# Editing a minibinder against an AB hydrolase-1 domain-containing protein

The target is an AB hydrolase-1 domain-containing protein from leotiomyceta.

Target sequence: MADDYQTYKLGNFSLSSGGEIPDAFIAYKTLGDPSLPAIIYPTWYSGSISDNLWLTGSDKTLNPEKYYIIIPALFGNGQSSSPSNMPDLRPFPNVLFYDNVRAQYELVTKHLGVKHARAVLGWSMGAGQTYQWATQYPEFMDLIAPLLWLSEDFSA

Starting binder: GDDDDSGSEEERRRRRRRYLEREMNEFARRVLEEFEKQGVTAEAFANEKIAEEARKKAKEIQQEVLEEFLQ

Backbone model:
């Protein structure tokens, strides 16, 4: 299966921890026409962009004929700036949800031209990145919704 | 002439955050309620015989509940 996604160069990206990711980049995929209401649908911390595609499609809730669907990958996931693709950055710095959301905001506003999102979706209950989006940019979206990652969201 | 504009903006942003959090919690509650009704439980995921079907059902439920909220 082809992993067809794009990258956006963030440059030297300052972190809340006080360090930085030099020449940082964020991987993303878009579906649908940019004029449609935007849905921001990031990966979970170790997930790939393709792991999000099950909710997308003409017969799915995230229908590219109705929405502009943006799937950014988190730092550290293997597709965005990550230990696996930045061999000269050791140890890989501590990236908080705040930092990931700030990078995603830059991607969607500066590169993709989104001025307002219909929704921001995320994974896991509680203090996940969807809650962080609402904390940092509460006027940017109409809705935040946490999707449950089923095998790992349940404790036995 | 609105000398309370900055305070009013902070209060508006705070109310907006609480609204978004409330809606997020309601979405999660609705999903978990449907999971319970349809047998999508930790026990189902631990049972190799039915785990894949439980995962499929969970995806369908979340899709349906999300559709309601996006209306």
């Amino acid at each position: 299966m082809a992993d067809d996604y794009q990258t956006y160069k963030l440059g030297n990206f300052s972190l809340s921890s006080g360090g930085e990711i030099p020449d940082a980049f964020i991987a993303y995929k878009t579906l649908g026409d940019p004029s449609l209401p935007a849905i921001i649908y990031p990966t979970w911390y170790s997930g790939s962009i393709s792991d999000n595609l099950w909710l997308t499609g003409s017969d799915k809730t995230l229908n590219p004929e109705k929405y502009y669907i943006i799937i950014p990958a988190l730092f550290g996931n293997g597709q965005s700036s990550s230990p696996s693709n930045m061999p000269d950055l050791r140890p890989f710095p501590n990236v908080l949800f705040y930092d990931n959301v700030r990078a995603q905001y830059e991607l969607v506003t500066k590169h993709l031209g989104v001025k307002h999102a219909r929704a921001v979706l995320g994974w896991s209950m509680g203090a996940g990145q969807t809650y962080q989006w609402a904390t940092q940019y509460p006027e940017f979206m109409d809705l935040i919704a946490p999707l449950l990652w089923l095998s790992e969201d349940f404790s036995a | 002439g609105d000398d309370d504009d900055s305070g009013s903006e902070e209060e508006r942003r705070r109310r907006r955050r609480r609204y978004l959090e409330r809606e997020m919690n309601e979405f999660a509650r609705r999903v978990l309620e449907e999971f319970e009704k349809q047998g999508v439980t930790a026990e189902a995921f631990a049972n190799e015989k039915i785990a894949e079907e439980a995962r499929k059902k969970a995806k369908e439920i979340q899709q349906e509940v999300l559709e309601e909220f996006l209306q």

Every structure and binding outcome here is a computed prediction, not a measurement.

## Variant 1

Problem: How does p.Glu21Ile + p.Leu32Ser, both in binder helix 1, compare with the starting design?

Solution: It is predicted to bind better and becomes the reference, which only a better variant replaces. Ile21 rests against target Tyr131 as Glu21 did, and a nonpolar side chain plausibly suits that ring better. Ser32 gives up leucine's contact with target Leu148 and only grazes Met125, while binder Phe45 leaves target Phe154. Neither edit can be credited alone.

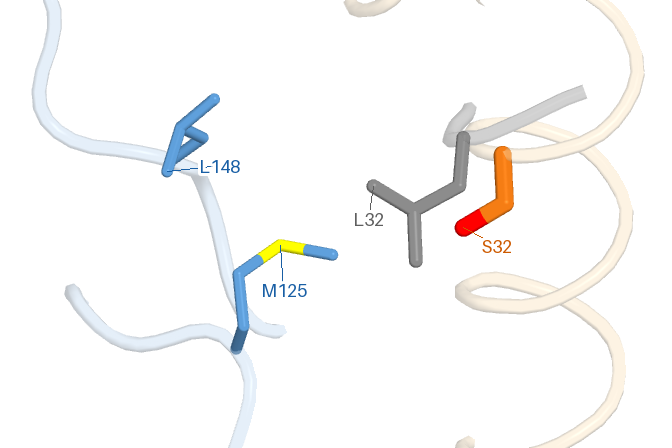
The p.Leu32Ser edit, old side chain gray and new orange, with target Met125 and Leu148 in blue. These views use one predicted model apiece and draw its polar contacts as dashes; only those that persist from model to model count as bonds in the text.

## Variant 2

Problem: What follows from p.Arg55Lys + p.Phe69Leu, both in helix 3?

Solution: Predicted binding is far worse. In the reference, Arg55 lies against target Leu150, Ser151 and Glu152, while Phe69 meets target Leu143 and hydrogen-bonds through its backbone to Arg118. The variant cannot be placed reliably, so whether its smaller side chains fall short of these partners is unknown.

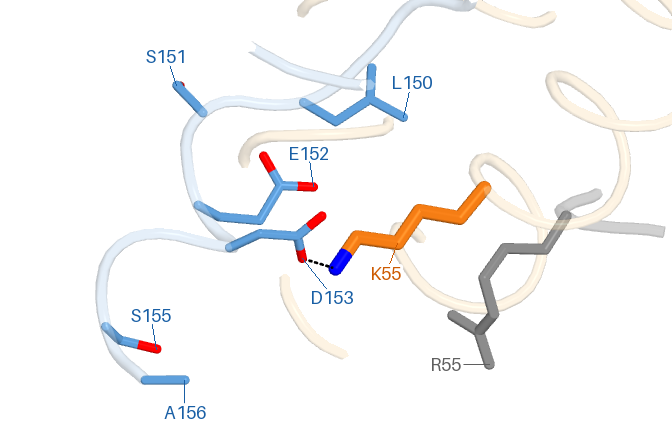
The p.Arg55Lys edit beside target Leu150, Ser151 and Glu152.

## Variant 3

Problem: How does p.Arg13Asn + p.Gln63Tyr, in helices 1 and 3, fare?

Solution: It is predicted to bind far worse. Asn13 keeps target Pro138 but loses Glu139. Tyr63 keeps target Leu55 and adds Trp123, but lacks glutamine's hydrogen bond to the Thr61 backbone. Binder Leu20 also leaves target Leu143 and Ile144. The added aromatic packing apparently does not repay these losses.

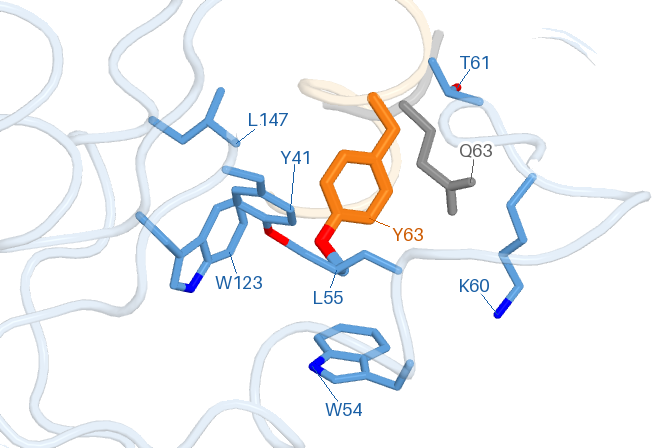
The p.Gln63Tyr edit among target Leu55, Thr61 and Trp123.

## Variant 4

Problem: What does p.Phe45Val + p.Gln63Tyr, in helices 2 and 3, do?

Solution: This pair is also predicted to bind far worse. Phe45 reaches target Leu150, whereas the shorter valine finds no lasting partner. Tyr63 again forfeits glutamine's hydrogen bond to the backbone of target Thr61, and binder Leu20 again leaves target Ile144. The repetition casts suspicion on tyrosine without isolating it.

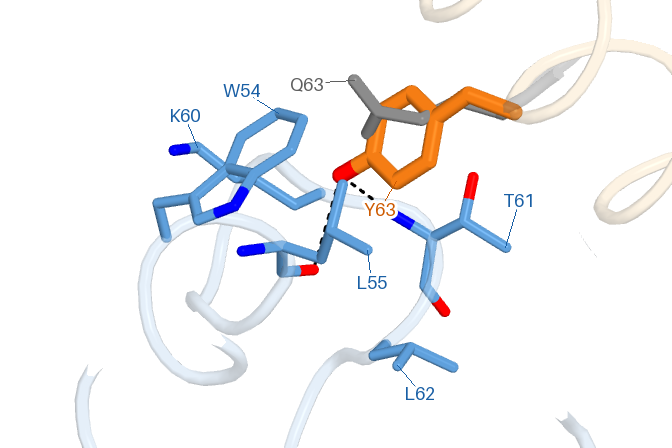
The p.Gln63Tyr edit near target Leu55, Lys60 and Thr61.

## Variant 5

Problem: What is the effect of p.Arg16His + p.Phe35Pro in helix 1?

Solution: Modelled binding is far worse, and no dependable arrangement emerges. Arg16 normally hydrogen-bonds to the backbone of target Pro138 and Met141 and forms a salt bridge with Asp142, while Phe35 touches target Leu148. Histidine is probably too short for that network, and proline may distort the helix.

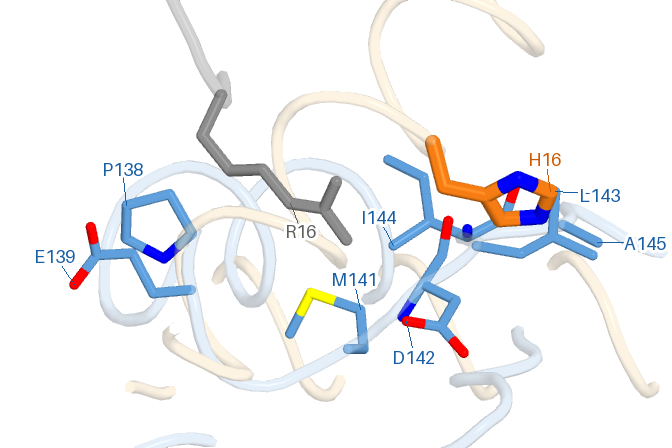
The p.Arg16His edit overlaid on the reference pose, with target Pro138, Met141 and Asp142.

## Variant 6

Problem: How does p.Arg16Tyr + p.Leu70Met, in helices 1 and 3, compare?

Solution: The variant is predicted to bind far worse. Tyr16 still lies against target Pro138 and Glu139, but arginine's hydrogen bonds and salt bridge disappear, and binder Arg17 leaves target Pro138. Met70 retains target Ile39 and Tyr67 and adds Leu62. The missing polar network seems the likelier cause.

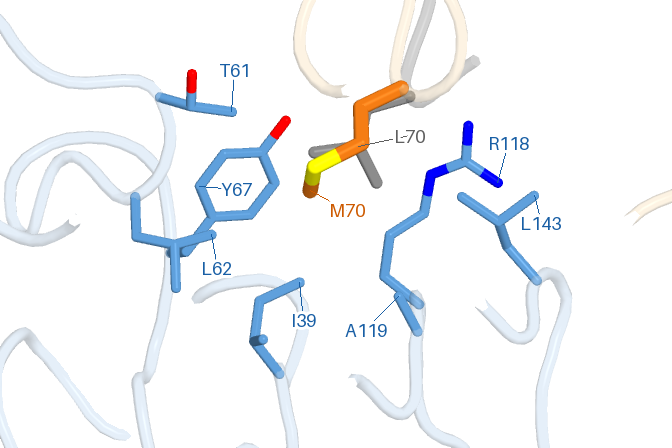
The p.Leu70Met edit beside target Ile39, Leu62 and Tyr67.

## Variant 7

Problem: What happens with p.Leu20Arg + p.Glu67Gln, in helices 1 and 3?

Solution: It is predicted to bind far worse, with no trustworthy placement. Leu20 occupies a hydrophobic patch of target Ala134, Pro138, Met141, Leu143 and Ile144, whereas Glu67 only brushes target Thr61. Burying arginine's charge in that patch is probably costly.

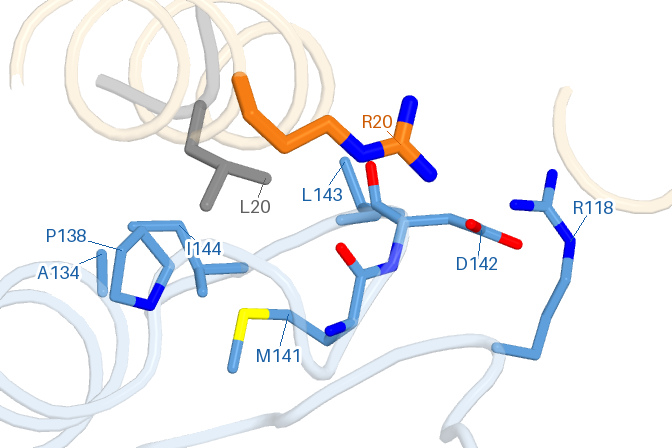
The p.Leu20Arg edit overlaid on the reference pose, with target Ala134, Pro138, Met141 and Leu143.

## Variant 8

Problem: Where does p.Leu20Met + p.Lys59Glu, in helices 1 and 3, stand?

Solution: Far worse binding is predicted, and the binder's position is uncertain. Methionine keeps position 20 hydrophobic but changes its shape. Glu59 reverses the charge of a lysine lying against target Trp54, and aromatic faces generally favor cations. Either edit could be responsible.

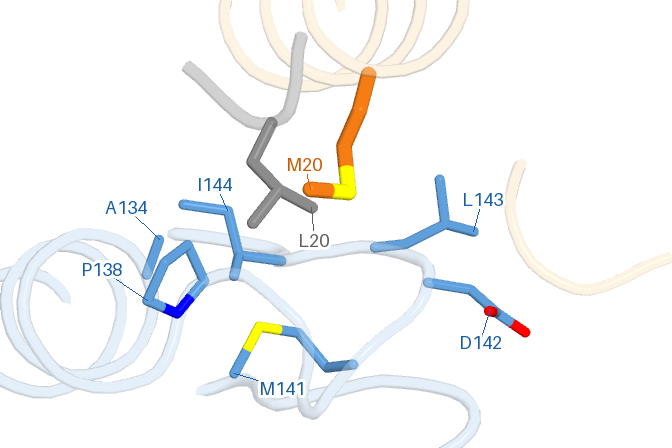
The p.Leu20Met edit among target Ala134, Pro138, Met141 and Ile144.

## Variant 9

Problem: What follows from p.Met24Ala + p.Glu67Ala, in helices 1 and 3?

Solution: The variant is predicted to bind better and becomes the reference. Ala24 keeps methionine's partners, target Ile144 and Pro146, and adds Tyr131, which now hydrogen-bonds to binder Asn25. Binder Arg16 trades its salt bridge with target Asp142 for a hydrogen bond to that residue's backbone. Binder Leu66 gains target Leu55, while binder Leu20 loses target Ile144.

A small residue at 24 may let helix 1 settle closer. Ala67 only skims target Thr61, as glutamate did, but removing the charge or stabilizing the helix could also contribute.

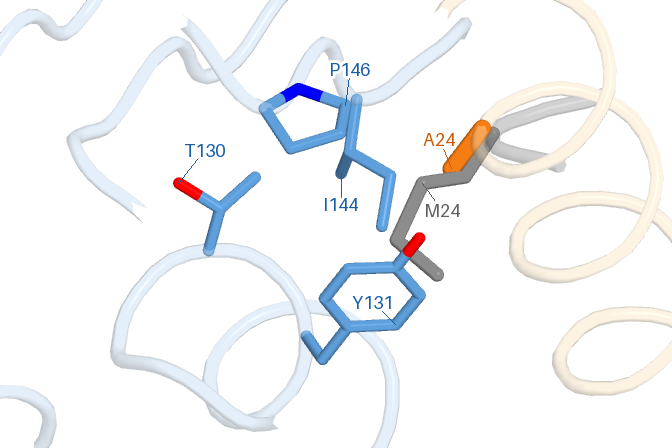
The p.Met24Ala edit facing target Tyr131, Ile144 and Pro146.

## Variant 10

Problem: How does p.Arg55Tyr + p.Gln63Trp, both in helix 3, fare?

Solution: It is predicted to bind worse. Tyr55 presses on target Leu150 and Glu152, which arginine only grazes in this reference. Trp63 reaches target Tyr41, Leu62, Leu121, Trp123 and Leu147, but loses Leu55, Lys60 and glutamine's bond to the Thr61 backbone. Binder Arg16 loses its bond to target Asp142. These hydrogen bonds may matter more than broader packing.

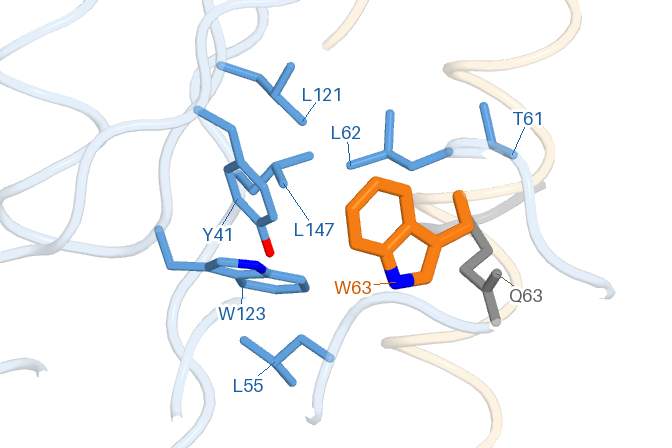
The p.Gln63Trp edit among target Tyr41, Thr61, Leu121 and Trp123.

## Variant 11

Problem: What does p.Leu20Ile + p.Ala28Val do in helix 1?

Solution: Predicted binding is far worse. Ile20 holds target Pro138 but loses Ala134, Met141 and Leu143, while Val28 meets target Pro146 more fully than alanine. Binder Arg16 loses its bond to target Asp142, and binder Arg17 its packing against target Thr135. Isoleucine's branching may fit poorly, or valine may lift the helix.

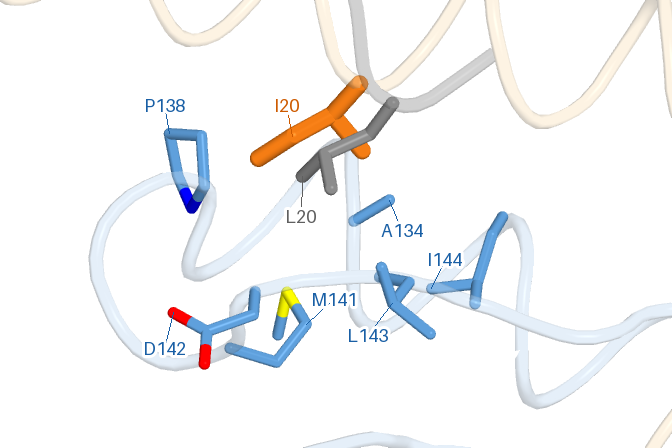
The p.Leu20Ile edit beside target Ala134, Pro138, Met141 and Leu143.

## Variant 12

Problem: What comes of p.Glu48Pro + p.Arg55Glu, in a loop and helix 3?

Solution: The pair is predicted to bind worse. Position 48 has no stable target contact before or after. Glu55 swaps light contact with target Leu150 and Glu152 for Trp149 and Ser151, while binder Phe35 and Ala58 leave target Leu148 and Leu150, respectively. Charge reversal or a stiffer loop might disturb that packing.

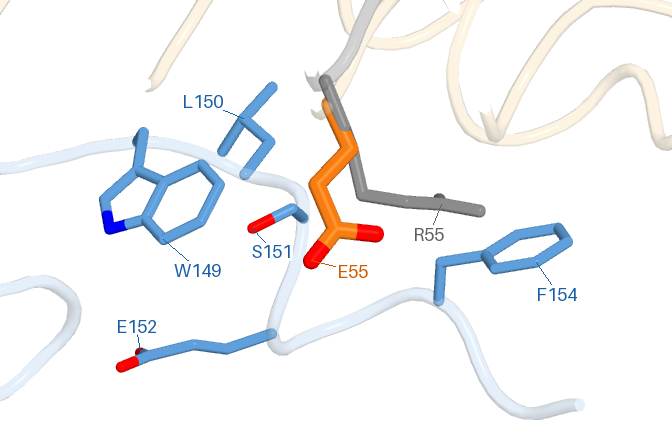
The p.Arg55Glu edit near target Trp149, Leu150 and Ser151.

## Variant 13

Problem: How does p.Phe45His + p.Lys59Leu, in helices 2 and 3, compare?

Solution: It is predicted to bind far worse, and the binder shifts. The more polar His45 loses phenylalanine's hold on target Leu150 and Phe154. Leu59 keeps target Trp54 but exchanges Leu150 for Trp149. Together with variant 4, this suggests position 45 needs a large nonpolar ring.

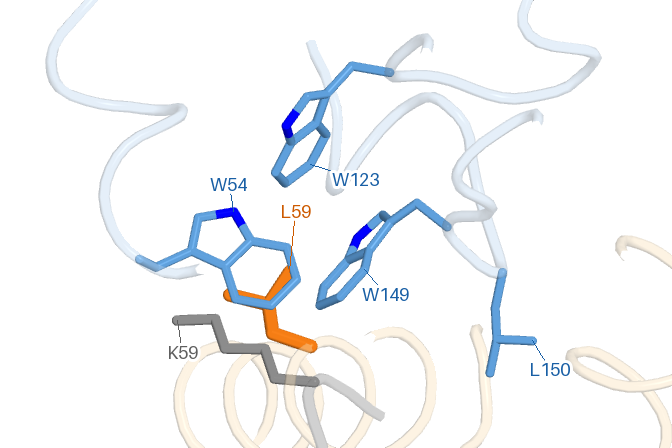
The p.Lys59Leu edit with target Trp54, Trp149 and Leu150.

## Variant 14

Problem: What happens with p.Asn25Met + p.Gln62Met, in helices 1 and 3?

Solution: Predicted binding is about the same, so the reference stays. Met25 loses the hydrogen bond to target Tyr131. Met62 gives up packing and hydrogen bonding at target Leu148 to meet Trp54 and Leu147, and binder Leu70 gains target Ile39. Here new hydrophobic contacts may offset the lost bonds.

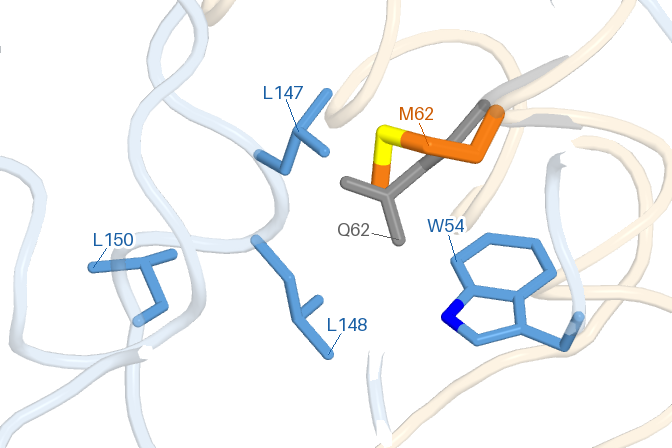
The p.Gln62Met edit beside target Trp54, Leu147 and Leu148.

## Variant 15

Problem: Where does p.Arg12His + p.Ala67Ser, in helices 1 and 3, stand?

Solution: It is predicted to bind about as well, leaving the reference unchanged. His12 loses arginine's salt bridge to target Glu139, and Ser67, like alanine, hardly reaches target Thr61. That bridge appears dispensable, perhaps because water competes for both charges.

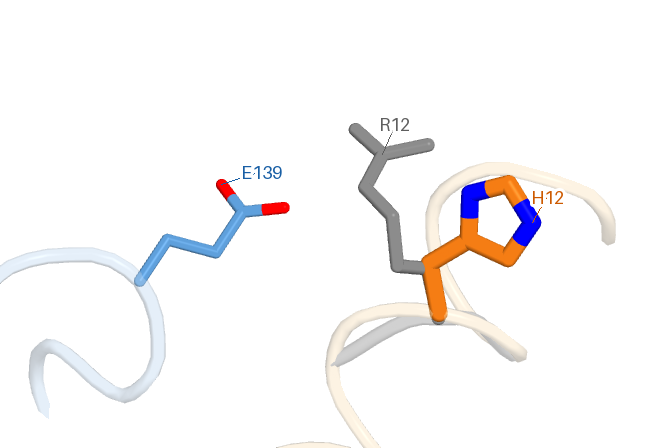
The p.Arg12His edit near target Glu139.

## Variant 16

Problem: What is the effect of p.Leu66Lys + p.Phe69Met in helix 3?

Solution: The variant is predicted to bind far worse and has no reliable placement. Leu66 nestles against target Leu55, Thr61 and Leu121, whereas Phe69 now only brushes target Arg118 and Leu143. A charge in leucine's mostly nonpolar site is a plausible cause, although variant 2 also replaces Phe69 and fares similarly.

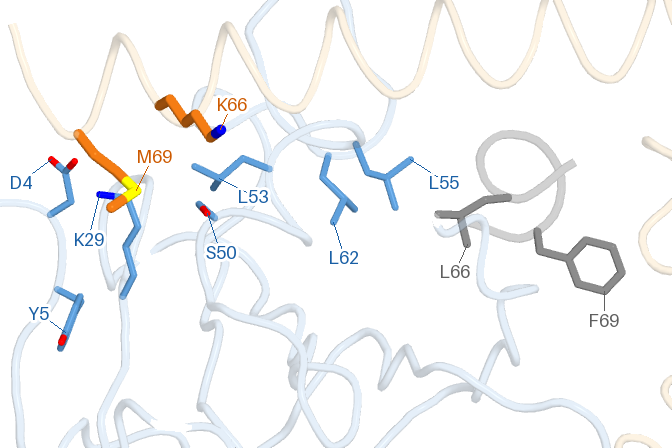
The p.Leu66Lys + p.Phe69Met edits overlaid on the reference pose, with target Leu53, Leu55 and Leu62.

## What the predictions favor

The best design is variant 9, carrying p.Glu21Ile + p.Met24Ala + p.Leu32Ser + p.Glu67Ala. It is predicted to bind far better than the start, with a confidently modelled interface.

Final binder: GDDDDSGSEEERRRRRRRYLIREANEFARRVSEEFEKQGVTAEAFANEKIAEEARKKAKEIQQEVLAEFLQ

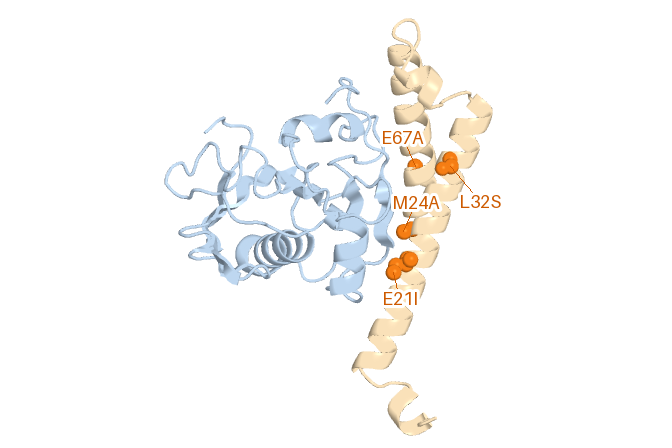
The final complex, target pale blue and binder pale orange, with side chains that differ from the start as orange spheres.

Because edits come in pairs, preferences at single positions are inferences. In binder helix 1, the predictions favor Arg16 bonding to the backbone of target Pro138, Met141 and Asp142, with Leu20 filling the adjacent hydrophobic patch. They also favor nonpolar Ile21 and small Ala24 facing target Tyr131.

In the other helices, they favor Phe45 against target Leu150 and Phe154, Lys59 against target Trp54, Gln63 bonding to target Thr61, and Leu66 against target Leu55 and Leu121. Binder positions 12, 25, 62 and 67 appear more tolerant.

They disfavor charge at binder positions 20 or 66, reshaping Leu20, aromatic rings at 16 or 63, proline within helix 1, and the tested replacements of Phe45, Arg55, Lys59 and Phe69. Overall, closely fitted hydrophobic side chains and well-placed hydrogen bonds to the target's backbone fare better in these predictions than added bulk.